The target is a DUF721 domain-containing protein from the Parcubacteria group: MFQSLKHLLPATLSKYKIASATEATLICNAVNQKIEEILKNQATNTKAVYLKDGQIAIQSDSAMLIAELQTYRDAILEDLRRDFPKTQIKSIRFLIA

The starting binder is an antibody Fv: VH: EVQLQQSGPELVQPGASVKISCKTSGYTILGDPMHWVKQSHGKSLEWIGGIYPFSGRTSYKQSFKDKATLTVDKSSSTAYMELNSLTSEDSAVYYCATMGFEYWGQGTLVTVSA VL: DILLTQSPAILSVSPGERVSFSCRASQSVLNLLHWFQQRINGSPRLLIEYASQLLSGIPSRFSGSGSGTDFTLTINSVESEDIADYYCQQAFNKPHTFGSGTKLEIK

Computed backbone of the complex, before any changes:
Amino acid sequence: MFQSLKHLLPATLSKYKIASATEATLICNAVNQKIEEILKNQATNTKAVYLKDGQIAIQSDSAMLIAELQTYRDAILEDLRRDFPKTQIKSIRFLIA
Amino acid sequence: EVQLQQSGPELVQPGASVKISCKTSGYTILGDPMHWVKQSHGKSLEWIGGIYPFSGRTSYKQSFKDKATLTVDKSSSTAYMELNSLTSEDSAVYYCATMGFEYWGQGTLVTVSA
Amino acid sequence: DILLTQSPAILSVSPGERVSFSCRASQSVLNLLHWFQQRINGSPRLLIEYASQLLSGIPSRFSGSGSGTDFTLTINSVESEDIADYYCQQAFNKPHTFGSGTKLEIK
């Protein structure tokens, strides 16, 4: 894990850190596990695709799965903020392919 | 910052083909499709199709299935749309768009004339 | 294909007025309805996704509402920079379809 730039920031001035590429991958993997728990066998082609500026994007080619996942937005955000408390996670965005 | 830069305008003869490029920069492709959209003069927008940049998997509106071919060159971060057997009805501005249609290219004017 | 009917074709208003754009779908699209702005000689610009969710960087005077078949885009105090064509798009079914547009003019 590489953290050289974040090491230089004062803790009191930086409530949250900018996610590294490795940390973004871990967060997307955590989201994918939650998606599988919610959608189970129907999670095919449905996954987190990026974390950018605190925004996590979840993509699916199924409008019905996106509509369902929207109802879980706050629950997913709550879990992610608990599991990654030092990373700024602002929102979830849904993308229909 | 995400930017989509399209190739310049094309003036072509009926029956010819044209290949429009869309170069991405400022963001690494993370599986979002690149969409292509047609806008004929004075008319609304029409979705042509989309391509997943890693797998190359495509989807097309049925009316464009035999007209358009979408490809991606990952090494140059450039998506392409080839339009074949051009007619005057293909004269339009063509856009690429990605990230849920948040980012758009500047458009490529294709004019088909004798 | 899902038909999106936008009305009226032209809205002509004075600066500072509230204006609403209508989009009606031929079948339910749930909340999977997006709004775009296109200024003259410009590319489309995504304003609102999922009926009511404002994109980052879009002025708060824009808002959206509706679900199912009837959707509304609202500008609560029109500014001269808002002169543009406005389109709705459904993402419920492929092919993704767009409405015919409403032109906003400022008197």
């Amino acid at each position: 894990m590489f953290q050289s730039l974040k090491h230089l920031l004062p803790a009191t001035l930086s409530k949250y850190k900018i996610a590294s590429a490795t940390e973004a991958t871990l967060i997307c993997n955590a989201v994918n596990q939650k998606i599988e728990e919610i959608l189970k066998n129907q999670a095919t082609n449905t996954k987190a695709v990026y974390l950018k500026d605190g925004q996590i994007a979840i993509q699916s080619d199924s409008a019905m799965l996106i509509a369902e996942l929207q109802t879980y937005r706050d629950a997913i955000l709550e879990d992610l903020r608990r599991d990654f408390p030092k990373t700024q996670i602002k929102s979830i965005r849904f993308l229909i392919a | 910052e995400v930017q989509l830069q399209q190739s310049g305008p094309e003036l072509v003869q009926p029956g010819a083909s044209v290949k429009i490029s869309c170069k991405t920069s400022g963001y690494t492709i993370l599986g979002d499709p690149m969409h292509w959209v047609k806008q004929s003069h004075g008319k609304s927008l029409e979705w042509i199709g989309g391509i997943y940049p890693f797998s190359g998997r495509t989807s097309y509106k049925q009316s464009f299935k035999d007209k358009a071919t979408l490809t991606v060159d990952k090494s140059s971060s450039t998506a392409y749309m080839e339009l074949n057997s051009l007619t005057s009805e293909d004269s339009a501005v063509y856009y690429c768009a990605t990230m849920g249609f948040e980012y758009w290219g500047q458009g490529t004017l294709v004019t088909v004339s004798a | 294909d899902i038909l999106l009917t936008q009305s009226p074709a032209i809205l002509s208003v004075s600066p500072g007025e509230r204006v609403s754009f209508s989009c009606r779908a031929s079948q339910s699209v749930l909340n999977l309805l997006h709004w775009f702005q296109q200024r003259i000689n410009g590319s489309p610009r995504l304003l609102i996704e999922y009926a009511s969710q404002l994109l980052s960087g879009i002025p708060s005077r824009f808002s959206g509402s509706g679900s199912g078949t009837d959707f509304t885009l609202t500008i609560n105090s029109v500014e001269s920079e808002d002169i543009a064509d406005y389109y709705c798009q459904q993402a419920f079914n492929k092919p993704h379809t767009f409405g015919s547009g409403t032109k906003l003019e400022i008197k």

The site combines a helical surface (target A63, M64, I66, A67, Q70, R73), strand residues (V49, Y50, K52, Q59, R93 to I96) and the terminal A97. Numbering is sequential along each chain. All structures and binding changes here are computed, and none has been checked by measurement.

## Heavy Y52→T

The tyrosine at heavy 52, in CDR-H2, packs against target A97. With threonine, predicted binding is about the same. The smaller residue only grazes target Q59 and A97. Heavy P33 gains packing on target Q59, while light L32, Y50 and A91 lose theirs on target I96. The ring appears dispensable, but the starting design remains the parent.

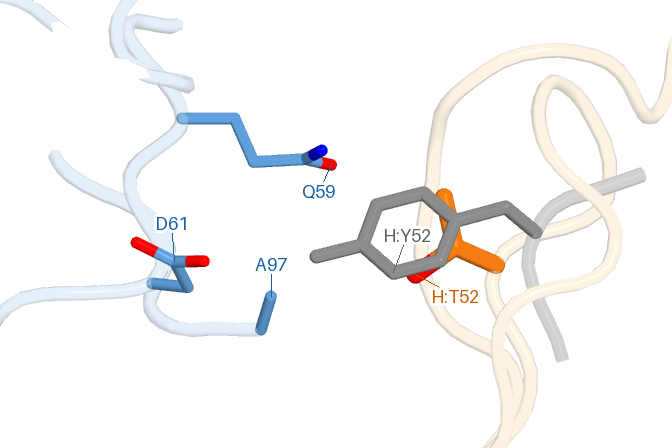
Heavy Y52→T near target Q59, D61 and A97, with the old side chain gray, the new one orange and target residues blue. Only one of the repeated predictions is pictured each time, with dashes for its possible hydrogen bonds; the text counts only contacts that most of the models share.

## Heavy Y27→F

This swap removes a hydroxyl from a CDR-H1 residue with no consistent target contact. Predicted affinity hardly moves, and the swap is dropped. Phenylalanine makes no lasting contact either, and light A91 slips off target I96, apparently at little cost.

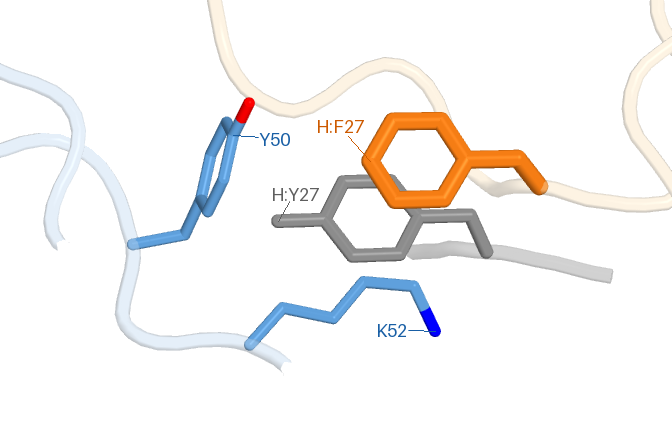
Heavy Y27→F with target Y50 and K52.

## Light N31→S

In CDR-L1, light N31 hydrogen-bonds to target Q70. Serine is expected to reduce affinity sharply, so asparagine stays. The variant cannot be placed reliably on the target, leaving its contacts unknown. Serine can hydrogen-bond too, but may be too short to reach.

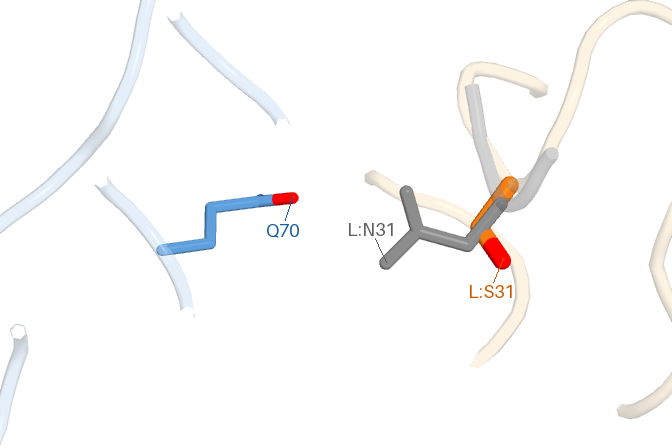
Light N31→S beside target Q70.

## Light E49→Q

Light E49, a framework residue, packs against target R93 and forms a salt bridge with it. Predicted binding is much weaker with glutamine, and no dependable binding mode emerges. Since glutamine is nearly the same shape, the lost charge is the likely cause. The parent is unchanged.

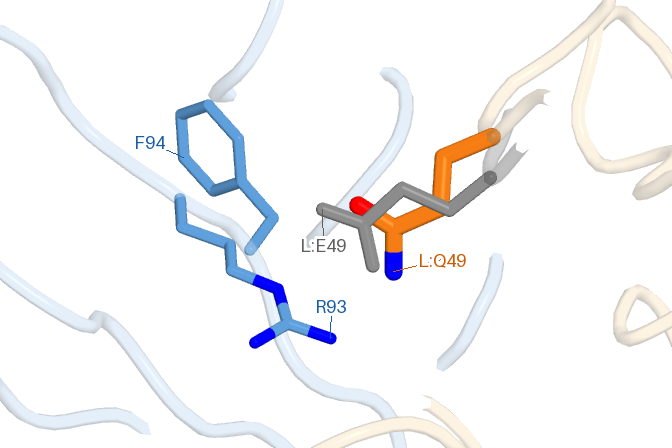
Light E49→Q with target R93 and F94.

## Light E49→R

Here the same salt-bridging glutamate becomes positively charged. This variant is also expected to bind far more weakly, and is discarded with its pose uncertain. Arginine could repel target R93, but both swaps together suggest that simply losing the acid is costly.

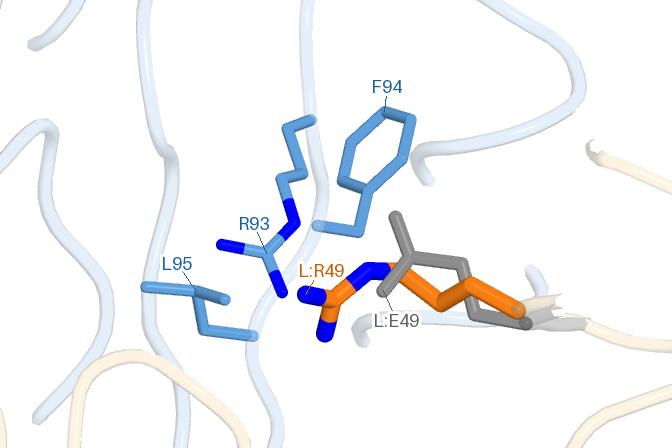
Light E49→R laid onto the parent's pose, with target R93, F94 and L95.

## Light H96→L

The CDR-L3 histidine at light 96 hydrogen-bonds to the backbone of target A97. Leucine brings a large drop in predicted affinity and is not kept. The complex is poorly defined, plausibly because a hydrocarbon side chain cannot satisfy the target's polar terminus.

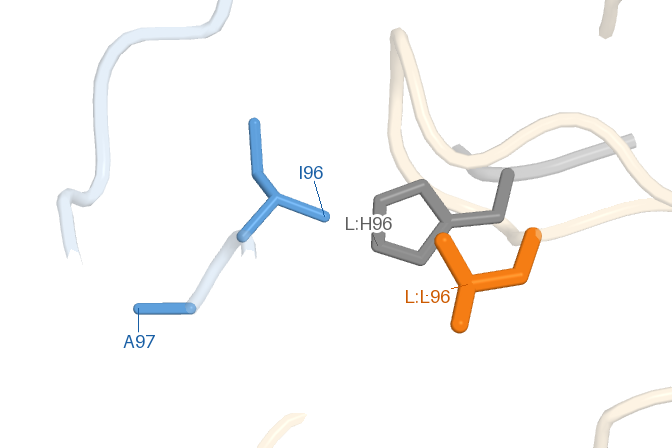
Light H96→L near target I96 and A97.

## Light L32→R

Light L32, in CDR-L1, rests against target A63 and I96. With arginine, predicted binding is far weaker, so leucine stays. No convincing pose is found, but a long, charged side chain probably fits badly against this nonpolar patch.

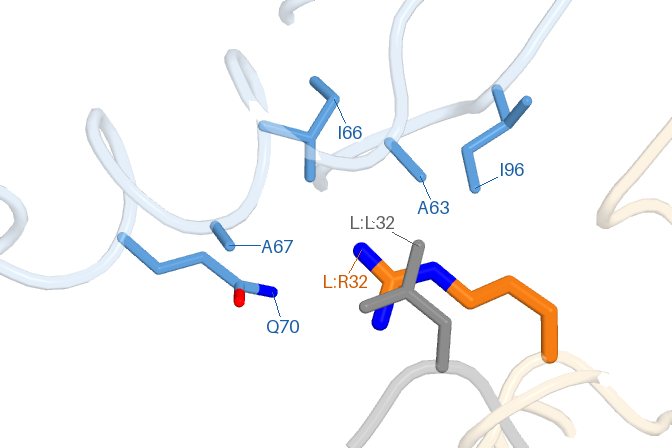
Light L32→R among target A63, I66, A67, Q70 and I96.

## Light Q53→K

Light Q53, in CDR-L2, only brushes target Q70 and R73. Lysine is expected to reduce affinity and is set aside. The variant's placement is uncertain, and such faint original contacts explain little, though positive charge near target R73 may be unfavorable.

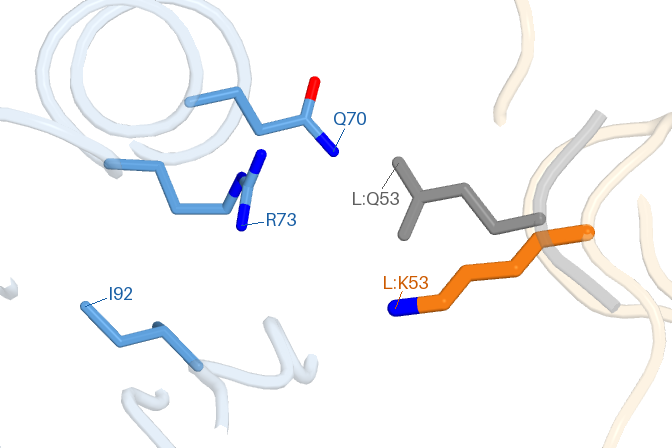
Light Q53→K with target Q70, R73 and I92.

## Heavy L30→D

The CDR-H1 leucine at heavy 30 packs on target Y50. Aspartate leaves predicted binding essentially unchanged and is not adopted. It makes no stable contact. Elsewhere, heavy Y52 gains a hydrogen bond to the target A97 backbone, while light Y50 leaves target I96 and light F92 leaves target M64. Either the leucine contributes little or these changes offset one another.

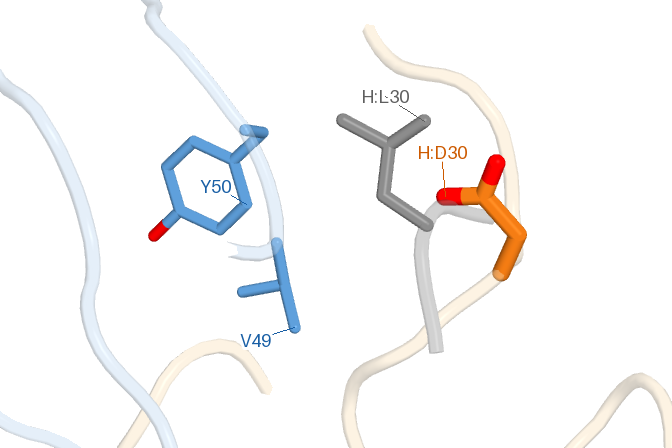
Heavy L30→D near target V49 and Y50.

## Light F92→I

Light F92, in CDR-L3, lies against the helical residues A63 and M64 of the target. Predicted binding is weaker with isoleucine, and phenylalanine is retained. Without a trustworthy pose the reason is tentative: a branched side chain may cover this surface less well than a flat ring.

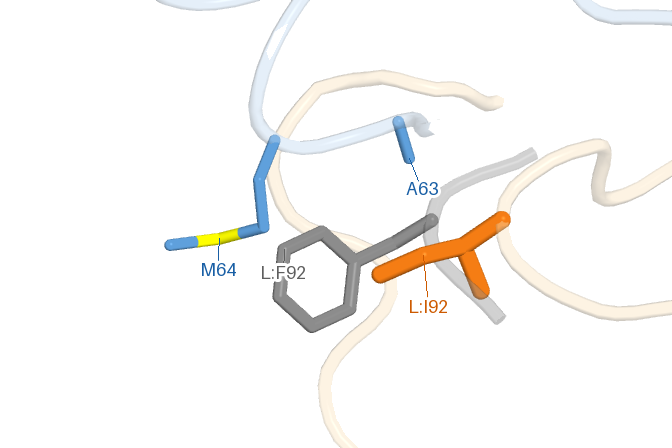
Light F92→I with target A63 and M64.

## Heavy G100→N

Heavy G100, in CDR-H3, makes only glancing contact with target R93 and L95. Asparagine is expected to enhance affinity, and this variant becomes the parent.

The new residue hydrogen-bonds to the backbone of target F94 and I96 and packs on L95. An amide can both donate and accept hydrogen bonds, which probably suits this exposed strand backbone. Heavy Y52 also gains a bond to the target A97 backbone, while light K94 loses its own and light A91 leaves target I96.

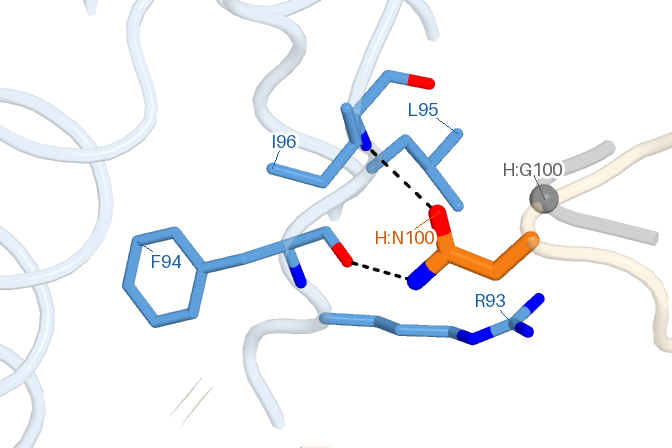
Heavy G100→N along target R93, F94, L95 and I96.

## Heavy I29→P

In CDR-H1, heavy I29 has no persistent contact with the target. With proline, predicted binding is stronger, and the swap is carried forward alongside heavy N100. The proline packs on target V49 and Y50. Its ring likely supplies a compact nonpolar surface, and may also stiffen the loop in a useful shape.

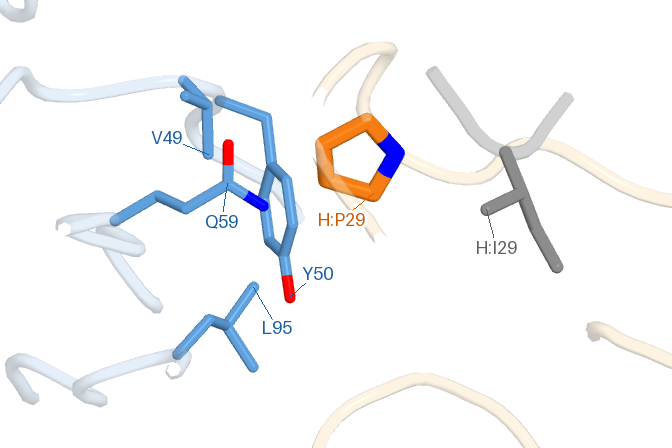
Heavy I29→P with the earlier binder laid onto the new pose, showing target V49, Y50, Q59 and L95.

## Heavy G31→H

In the current parent, heavy G31 of CDR-H1 just skims target Q59 and A97. Histidine is expected to reduce affinity, so glycine stays. The new ring scarcely reaches target K47 and Q59. Heavy E102 gains packing on target R93, but heavy P29 loses target V49, suggesting that added bulk or the loss of glycine's flexibility shifts the loop.

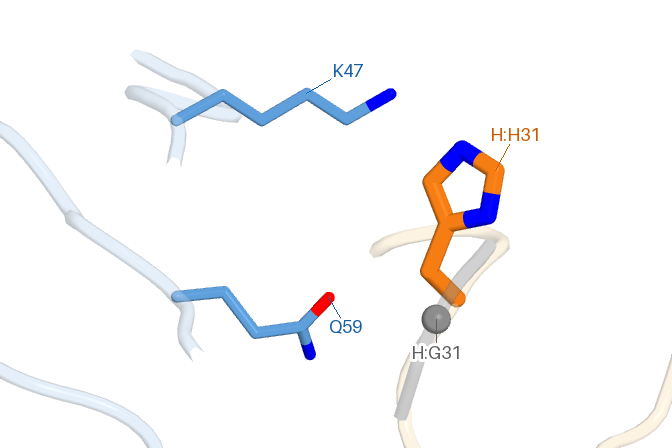
Heavy G31→H near target K47 and Q59.

## Light Y50→R

Light Y50, in CDR-L2, packs on target I66, Q70, F94 and I96 and hydrogen-bonds to the F94 backbone. Predicted affinity falls steeply with arginine, and the parent stands. The variant has no well-defined pose. Arginine presumably cannot replace an aromatic ring in this largely hydrophobic space between helix and strand.

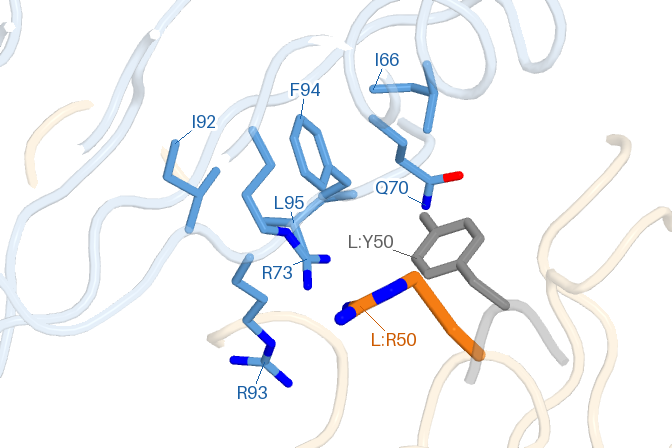
Light Y50→R with target I66, Q70, R73 and I92 through L95.

## Heavy D32→E

Heavy D32, in CDR-H1, hydrogen-bonds to target Q59. Glutamate adds just one methylene. Predicted binding is much weaker, and the swap is dropped.

Glutamate merely grazes target Q59. Heavy M99 trades target Y50 for Q59 and I96, heavy P29 loses target V49, and heavy Y52 loses its bond to target A97. With charge conserved, the extra length probably disturbs both the hydrogen bond and the surrounding packing.

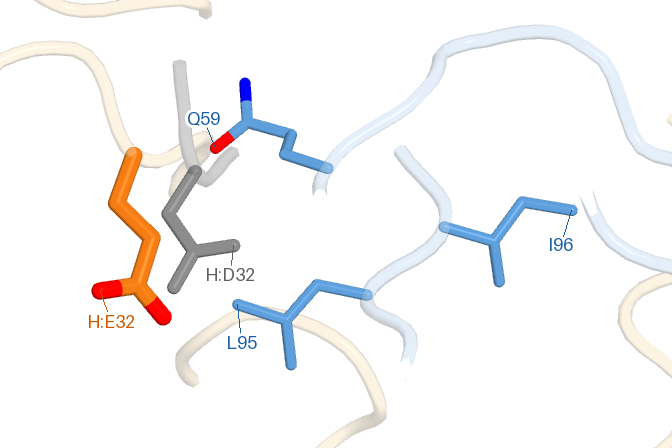
Heavy D32→E with target Q59, L95 and I96.

## The resulting design

The best design combines heavy G100→N and heavy I29→P: VH: EVQLQQSGPELVQPGASVKISCKTSGYTPLGDPMHWVKQSHGKSLEWIGGIYPFSGRTSYKQSFKDKATLTVDKSSSTAYMELNSLTSEDSAVYYCATMNFEYWGQGTLVTVSA VL: DILLTQSPAILSVSPGERVSFSCRASQSVLNLLHWFQQRINGSPRLLIEYASQLLSGIPSRFSGSGSGTDFTLTINSVESEDIADYYCQQAFNKPHTFGSGTKLEIK

Its predicted binding is much stronger than the starting design's, with moderate confidence in the modelled interface.

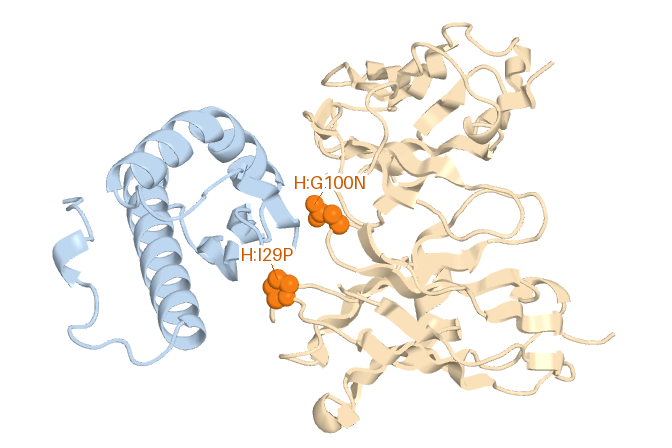
The final complex, with the target pale blue, the binder pale orange and side chains that differ from the start as orange spheres.

## What this target wants

The predictions favor a binder that engages the target's last strand with polar groups: an acid at light 49 for target R93, an amide at heavy 100 for the F94 and I96 backbone, and histidine at light 96 for A97. Heavy E102 forms another salt bridge to target R93, though its contribution is untested. Side-chain length appears to matter at the target's glutamines, with heavy D32 preferred for Q59 and light N31 for Q70.

Nonpolar packing completes the modelled interface: tyrosine at light 50 between helix and strand, light L32 and F92 on the helix, and proline at heavy 29 against target V49 and Y50. Heavy 27, 30 and 52 tolerate the swaps tried in the starting design. The predictions argue against positive charge at light 32, 49, 50 or 53, removing the acid at light 49, adding bulk at heavy 31 and lengthening heavy 32.